Student: What surface does this 93-residue minibinder cover? Its target is a bacterial glycoside hydrolase family 88 protein.

Target sequence: MLAIFKRLIEAIVLVQDQTSGVWYQVLDQGNRAGNYLEASGSCMFLYSILKAVCMGYLGKEYDSVAQTGFQGILENFIRVDEQGMVNLDKTCGGCGLGGVPYRDGSYEYYVTEKIVTNDYKGVGSFVLASIEIECRTL

Starting binder: SKNEELLEKLAKILEGAKKSGELTKEFIEEIIDIVSEMIKNGEISAKDALNVMMSKVAGDDEISEELLSIIEERFSEFLLQFLAKKRLGLPVN

Co-folded model of the target and the binder:
């Protein structure tokens, strides 16, 4: 089971966008029109990487991936408004956590779902990732 | 430490309210407000406070699920502000 888990995390890291440090709604199609960087999936992937390193399932070589990813989350999804309040942008409002879409029909479904600010799926995932990143600085 | 003392008090308050049947939505919302202030003041850690609240409210009934949902939604709104502002070097009010 550890070998399968490790291969899954390695695949997730391979589709991390190198410019932003985060993940697209449709993971392996960053150049495709309509695709966008998505907050809840990005936070969940980062949380999973951090948790696995913290628990000893993955080596410390993933720390740099995680730090790059967390910086990307702050830069791409966190917006401070005119009232000084933090907002989490770019969560897919109708999409649950789940499997990768299969084909073009699946692509259109995932990229046309509503994009929501402060959706609870995104906020909760961000909180989990933020708590775990503090564990890594120890 | 002060963190450990306050977490133990929090745990006992939640346990007591659960035993007396007074663990209500209004009680949890009030606890969240108090804990949020303690976190802003540096008196307890966000991680430990979240863990205590989730563990002491946990149960198999509808009331426990509803209270957990309130903690996850309302406390996460506070934690978004606190954790993100802390990372960005902004004041946490």
């Amino acid at each position: 089971m550890l070998a399968i888990f490790k291969r899954l995390i390695e695949a997730i890291v391979l589709v991390q966008d190198q410019t932003s440090g985060v993940w697209y709604q449709v993971l392996d199609q960053g150049n495709r029109a309509g695709n966008y960087l998505e907050a809840s999936g990005s936070c969940m992937f980062l949380y999973s990487i951090l948790k696995a390193v913290c628990m000893g399932y993955l080596g410390k070589e993933y720390d740099s991936v995680a730090q790059t990813g967390f910086q990307g989350i702050l830069e791409n999804f966190i917006r401070v408004d005119e009232q000084g309040m933090v907002n989490l942008d770019k969560t897919c409002g109708g999409c649950g956590l789940g499997g990768v879409p299969y084909r073009d029909g699946s692509y259109e479904y995932y990229v046309t779902e509503k994009i929501v600010t402060n959706d609870y799926k995104g906020v909760g995932s961000f909180v989990l990732a933020s708590i775990e990143i503090e564990c890594r600085t120890l | 430490s002060k963190n450990e003392e306050l977490l133990e008090k929090l745990a006992k308050i939640l346990e007591g309210a659960k035993k007396s049947g007074e663990l209500t939505k209004e009680f949890i919302e009030e606890i969240i407000d108090i804990v949020s202030e303690m976190i802003k003041n540096g008196e307890i850690s966000a991680k430990d406070a979240l863990n205590v609240m989730m563990s002491k409210v946990a149960g198999d009934d509808e009331i426990s699920e509803e209270l957990l949902s309130i903690i996850e939604e309302r406390f996460s709104e506070f934690l978004l502000q606190f954790l993100a502002k802390k990372r960005l070097g902004l004041p946490v009010n």

Tutor: It covers a largely hydrophobic patch of helices and neighboring strands, mainly using its fourth helix. Everything said here about structures and binding comes from computational prediction, not measurement.

Student: The starting design is our reference until a variant improves on it. What about I71F/E77Q, at two helix 4 positions with no lasting target contact?

Tutor: The pair is expected to enhance affinity and becomes the reference. Q77 grazes target N118 and V123, F71 finds no stable partner, and binder L83 gains contact with target I131. Removing a charge beside a hydrophobic surface may help, but neither replacement can be credited alone.

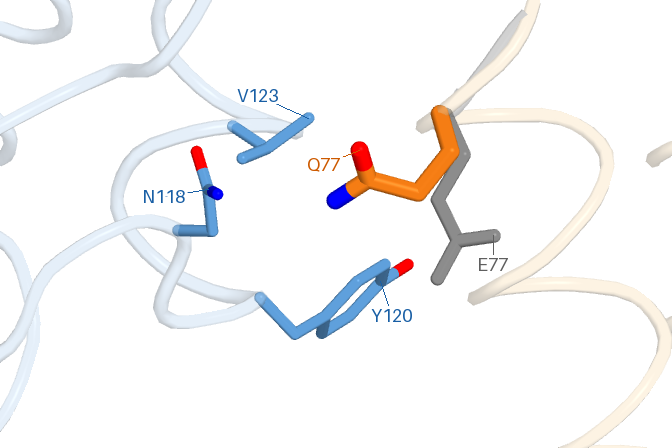
E77Q near target N118, Y120 and V123, with the old side chain gray, the new one orange and target residues blue. These views use one predicted model apiece and draw its polar contacts as dashes; a bond that most other predictions lack is treated as absent in the text.

Student: Binder A84 rests against target V86 and F126, while K86 forms a salt bridge with target E134. What does A84T/K86P do?

Tutor: It is expected to reduce affinity greatly. T84 keeps only target V86, the salt bridge disappears, and the binder shifts. Proline lacks the backbone hydrogen that a helix needs, so it may distort helix 4, and branched threonine could add strain.

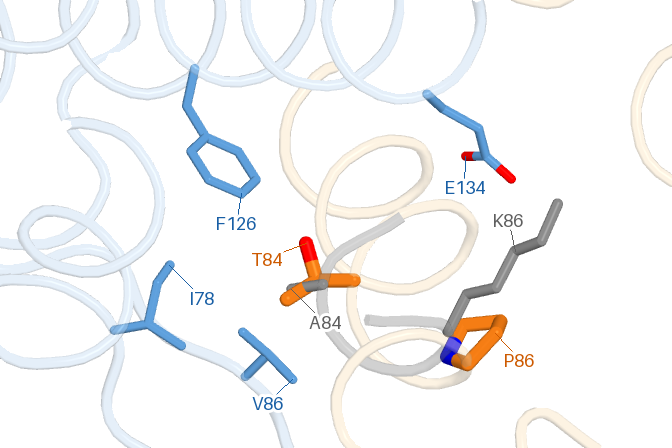
A84T/K86P with target I78, V86, F126 and E134.

Student: In L6K/V35T/A49G/L50H, spread over the first three helices, only L50 starts out touching the target, at I131. How does this fare?

Tutor: Enhanced affinity is expected, and all four replacements carry forward. H50 still lies against target I131, and the others remain outside the interface. The contacts do not explain the gain.

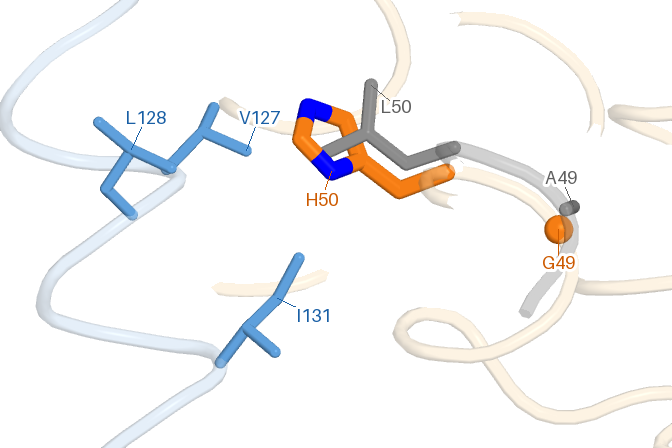
L50H and A49G with target V127, L128 and I131.

Student: And E72M/Q77R/Q81R/L88V in helix 4? E72 contacts target Y120, and Q81 lies against target M85 and V86, hydrogen bonding to the latter's backbone. Q77 brushes target N118 and V123, and binder L88 brushes target I78 and V80.

Tutor: Expected affinity falls sharply. R77 contacts target N118, but M72 and V88 have no stable partners, and R81 keeps only target M85. Losing glutamine's hydrogen bond to the strand is one plausible cause among several.

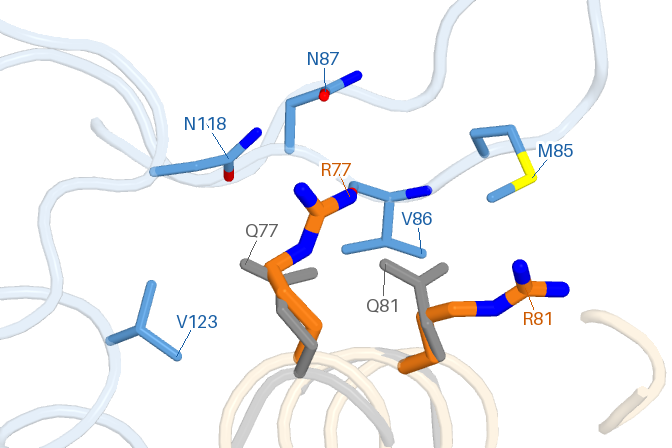
Q81R and Q77R with target M85, V86, N87, N118 and V123.

Student: What of N3Q/E73N? N3 in helix 1 is outside the interface, and E73 in helix 4 just reaches target Y120.

Tutor: Affinity is expected to stay about the same, so the reference stands. Q3 makes no contact and N73 still skims target Y120, suggesting that this light touch needs no charge.

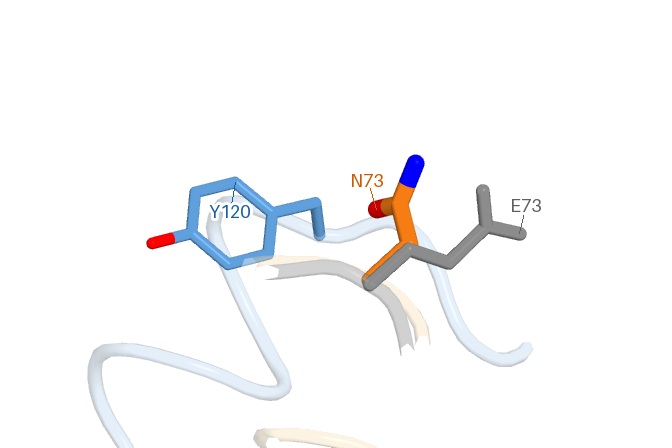
E73N with target Y120.

Student: Binder H50 leans on target I131, and binder L88 lightly meets target I78 and V80. What happens with H50M/L88E?

Tutor: A large reduction in affinity is expected. No reliable binding arrangement emerges, so the new contacts are unknown. Glutamate may be poorly suited to those hydrophobic neighbors, but its effect cannot be separated from methionine's.

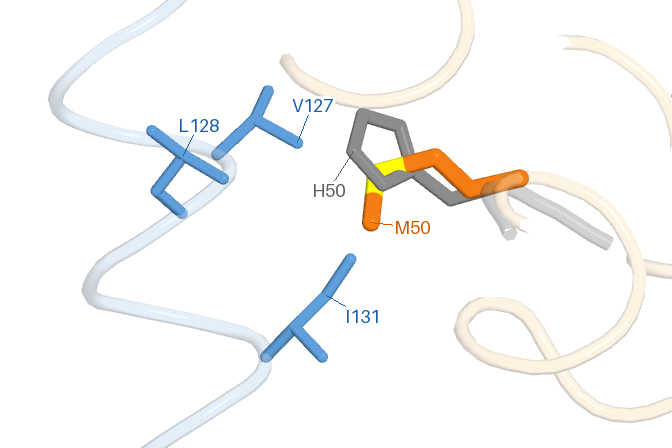
H50M with target V127, L128 and I131.

Student: L79I/L83V changes two helix 4 leucines. Both touch target V127, and L83 also meets target S130. What is predicted?

Tutor: This is expected to reduce affinity substantially. I79 retains target V127, but V83 only grazes target F126 and S130. Binder K86 loses its salt bridge, and binder H50 parts from target I131. Both new side chains branch close to the backbone, which probably suits this helix and its packing less well than leucine.

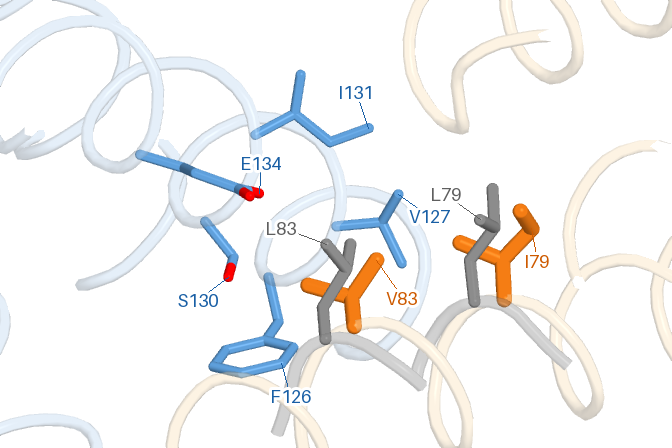
L79I/L83V with target F126, V127, S130, I131 and E134.

Student: How about N3Q/K12E, at two helix 1 positions without target partners?

Tutor: Expected affinity is essentially unchanged, and the reference stays. Neither new residue engages the target, which may be why even a charge reversal matters little.

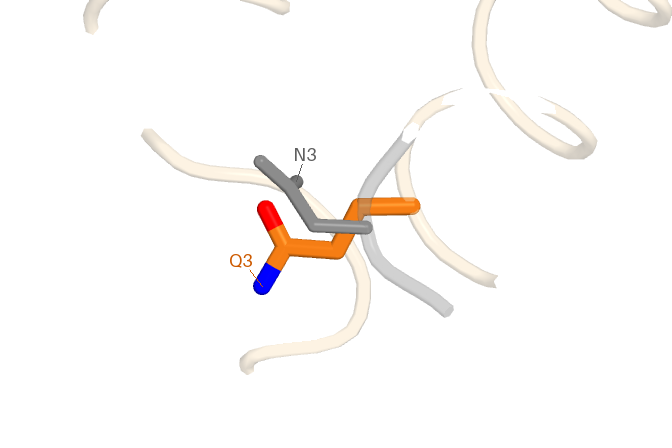
N3Q, with no target residue near enough to be drawn.

Student: Consider E72L/Q81I/A84F/K85Y. On the target, E72 touches Y120, Q81 holds M85 and V86, A84 meets V86 and F126, and K85 lies against V86.

Tutor: Affinity is expected to drop steeply. F84 reaches target L74, I78, V80 and V86, and Y85 hydrogen bonds to the backbone of target G84. L72 and I81 keep their neighbors, but isoleucine cannot make glutamine's hydrogen bond. Position 84 also loses target F126, and binder L90 loses target V80. The added bulk may displace better packing.

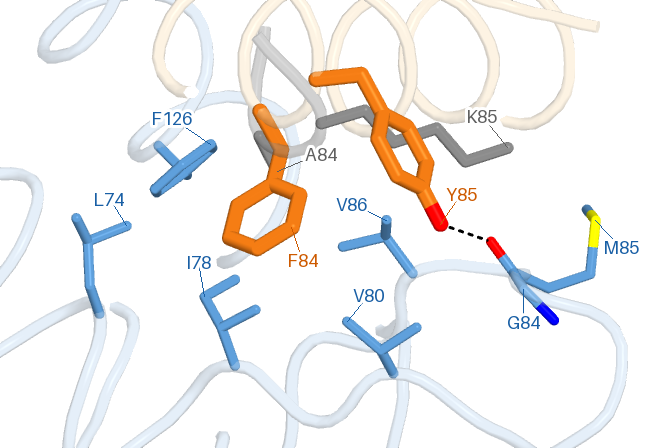
A84F and K85Y with target L74, I78, V80, G84, M85, V86 and F126.

Student: E72A/Q81N/L83R/R87Y again changes the partners of target Y120, M85 and V86. It also replaces L83, against target V127 and S130, and R87, against target F70. The result?

Tutor: It is expected to reduce affinity. R83 forms a salt bridge with target E134, both R83 and Y87 hydrogen bond to target S130, and Y87 touches target F70 and L74. N81 keeps the backbone hydrogen bond. However, positions 72, 81 and 83 lose target Y120, M85 and V127, respectively. The new polar bonds may not repay the lost packing and the cost of shedding water.

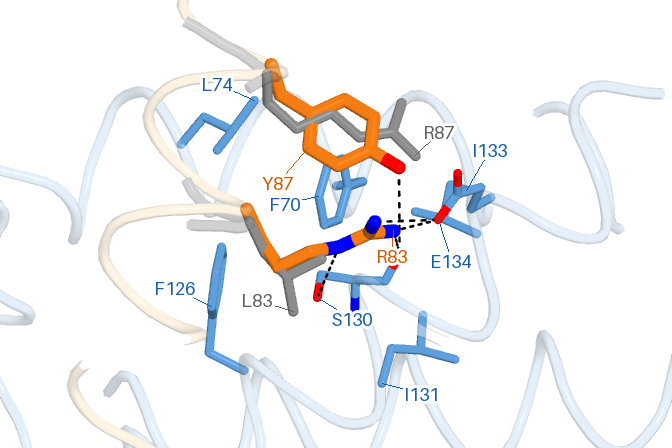
L83R and R87Y with target F70, L74, F126, S130, I131, I133 and E134.

Student: What about K47R/L79Q/K85G/L88D? K47 in helix 3 contacts target I131 and C135, L79 meets target V127, K85 meets target V86, and binder L88 skims target I78 and V80.

Tutor: Much lower affinity is expected. R47 adds a salt bridge with target E132, but Q79 sets a polar group against target V127, G85 scarcely reaches target V86, and D88 has no partner. A poorer hydrophobic match and a helix loosened by glycine could outweigh the new bridge.

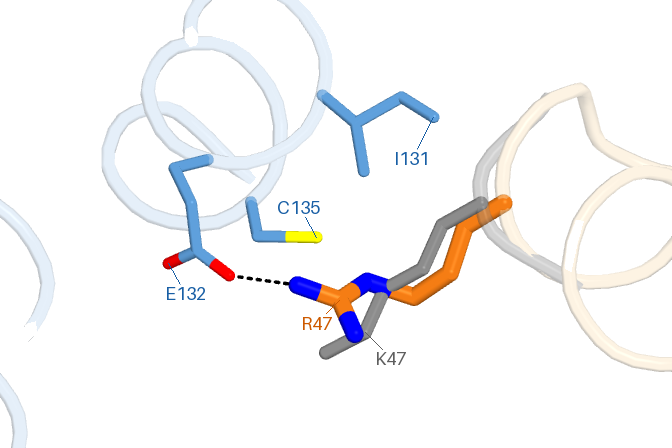
K47R with target I131, E132 and C135.

Student: And A46G/E72W/L83A/R87K? A46 in helix 3 brushes target I131. The others touch target Y120 through E72, target V127 and S130 through L83, and target F70 through R87.

Tutor: These are expected to reduce affinity markedly. W72 and K87 keep their partners, G46 loses its contact, and A83 only brushes target F126 and S130. Alanine is probably too short to fill leucine's place, though the other replacements may contribute.

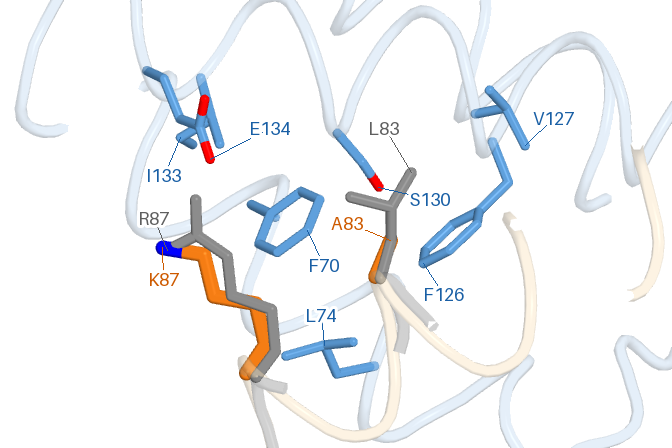
R87K and L83A with target F70, L74, F126, V127, S130, I133 and E134.

Student: K2R/E73N pairs a helix 1 position outside the interface with the glutamate that grazes target Y120. What follows?

Tutor: No appreciable change in affinity is expected, and neither replacement is kept. R2 has no partner and N73 touches target Y120 just as lightly, consistent with a similar interface.

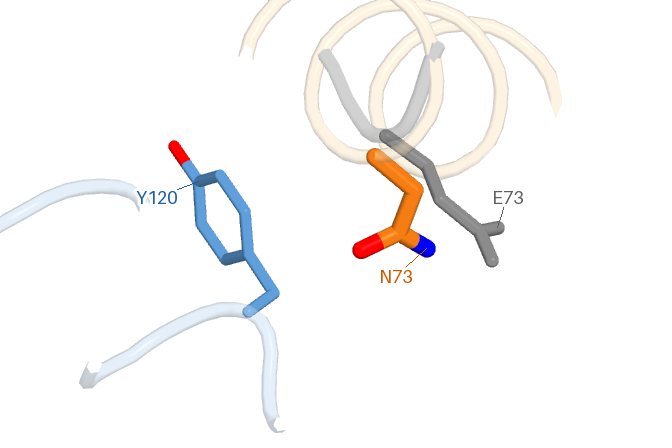
E73N beside target Y120.

Student: And I28L/E73N? I28 in helix 2 has no target contact, and E73 has that same light touch on target Y120.

Tutor: This variant is expected to enhance affinity and becomes the reference. Neither new residue holds a lasting target contact. Since E73N made little difference in its other pairings, I28L may be responsible, perhaps through the binder's internal packing, but the contacts offer no explanation.

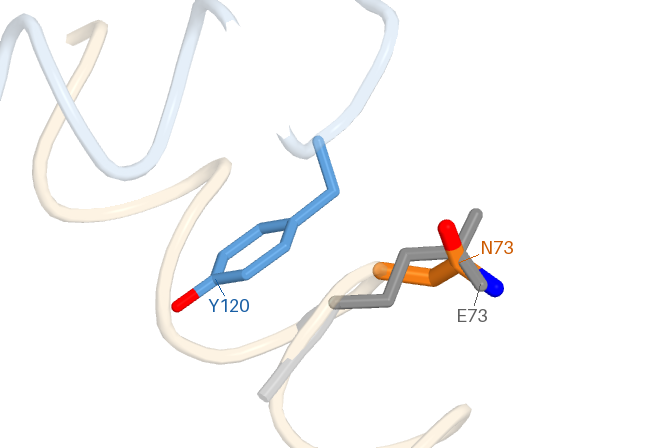
E73N shown with target Y120.

Student: Binder L80 sits among target V86, L88, V123 and F126, while the binder's own L88 grazes target I78 and V80. What does L80A/L88G do?

Tutor: Expect a large reduction in affinity. A80 retains only target F126, and G88 contacts nothing on the target. Alanine likely leaves a hydrophobic hollow unfilled, and glycine may also weaken the helix end.

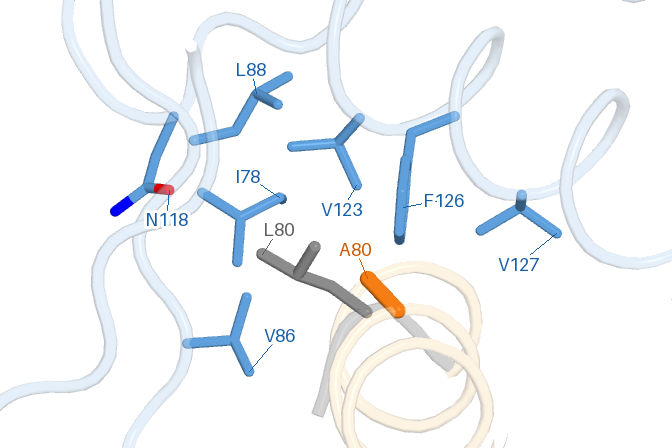
L80A with target I78, V86, L88, N118, V123, F126 and V127.

Student: How does L83V/K86H fare, given L83's contact with target V127 and S130, and K86's salt bridge with target E134?

Tutor: Reduced affinity is expected. V83 keeps only target V127, H86 loses the bridge, and the binder shifts. Binder H50 moves onto target G124 and L128, binder L79 leaves target V127, and binder K47 approaches the similarly charged target K51. The two original side chains may together hold the helix in position.

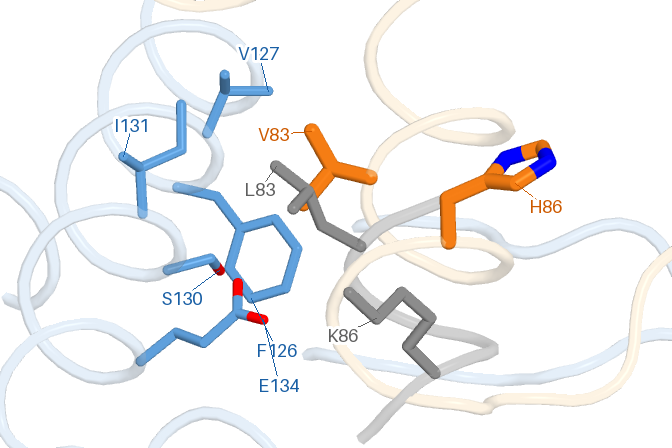
L83V/K86H with target F126, V127, S130, I131 and E134.

Student: Which design comes out best overall?

Tutor: The one carrying L6K/I28L/V35T/A49G/L50H/I71F/E73N/E77Q. Together these are expected to enhance affinity greatly over the start. Its interface is confidently predicted, with binder F71, E72 and S76 all against target Y120.

Final binder: SKNEEKLEKLAKILEGAKKSGELTKEFLEEIIDITSEMIKNGEISAKDGHNVMMSKVAGDDEISEELLSIFENRFSQFLLQFLAKKRLGLPVN

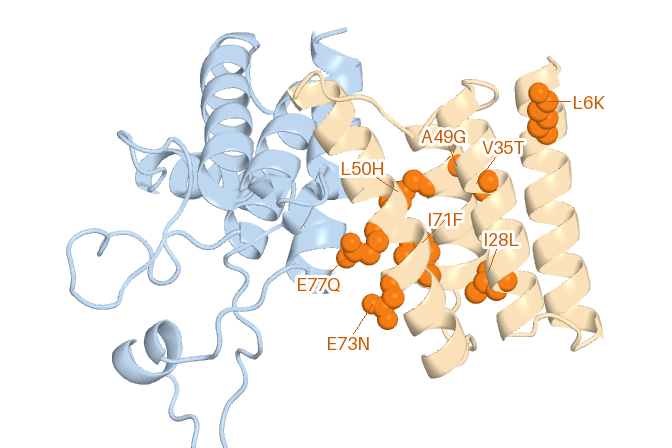
The final complex, with the target pale blue, the binder pale orange and side chains that differ from the start as orange spheres.

Student: So what does this target want from a binder?

Tutor: The predictions favor an intact helix with leucines at binder positions 79, 80 and 83, covering target V86, L88, V123, F126, V127 and S130, and a small alanine at 84. They also favor two polar anchors: binder Q81, bonded to the backbone of target V86, and binder K86, paired with target E134.

Around that core, binder K47 and H50 cover target I131, binder K85 and R87 lay long side chains on target V86 and F70, and binder L90 meets target V80. Leucine also seems worth keeping at binder position 88, since every variant replacing it has much lower predicted affinity.

Replacements always come in groups here, so these individual preferences are inferences. The predicted gains come from changes at the rim or away from the interface that leave the core alone. The predictions argue against shortening the core leucines or making them polar, enlarging position 84, putting proline or glycine in helix 4, and trading hydrophobic fit for extra polar bonds.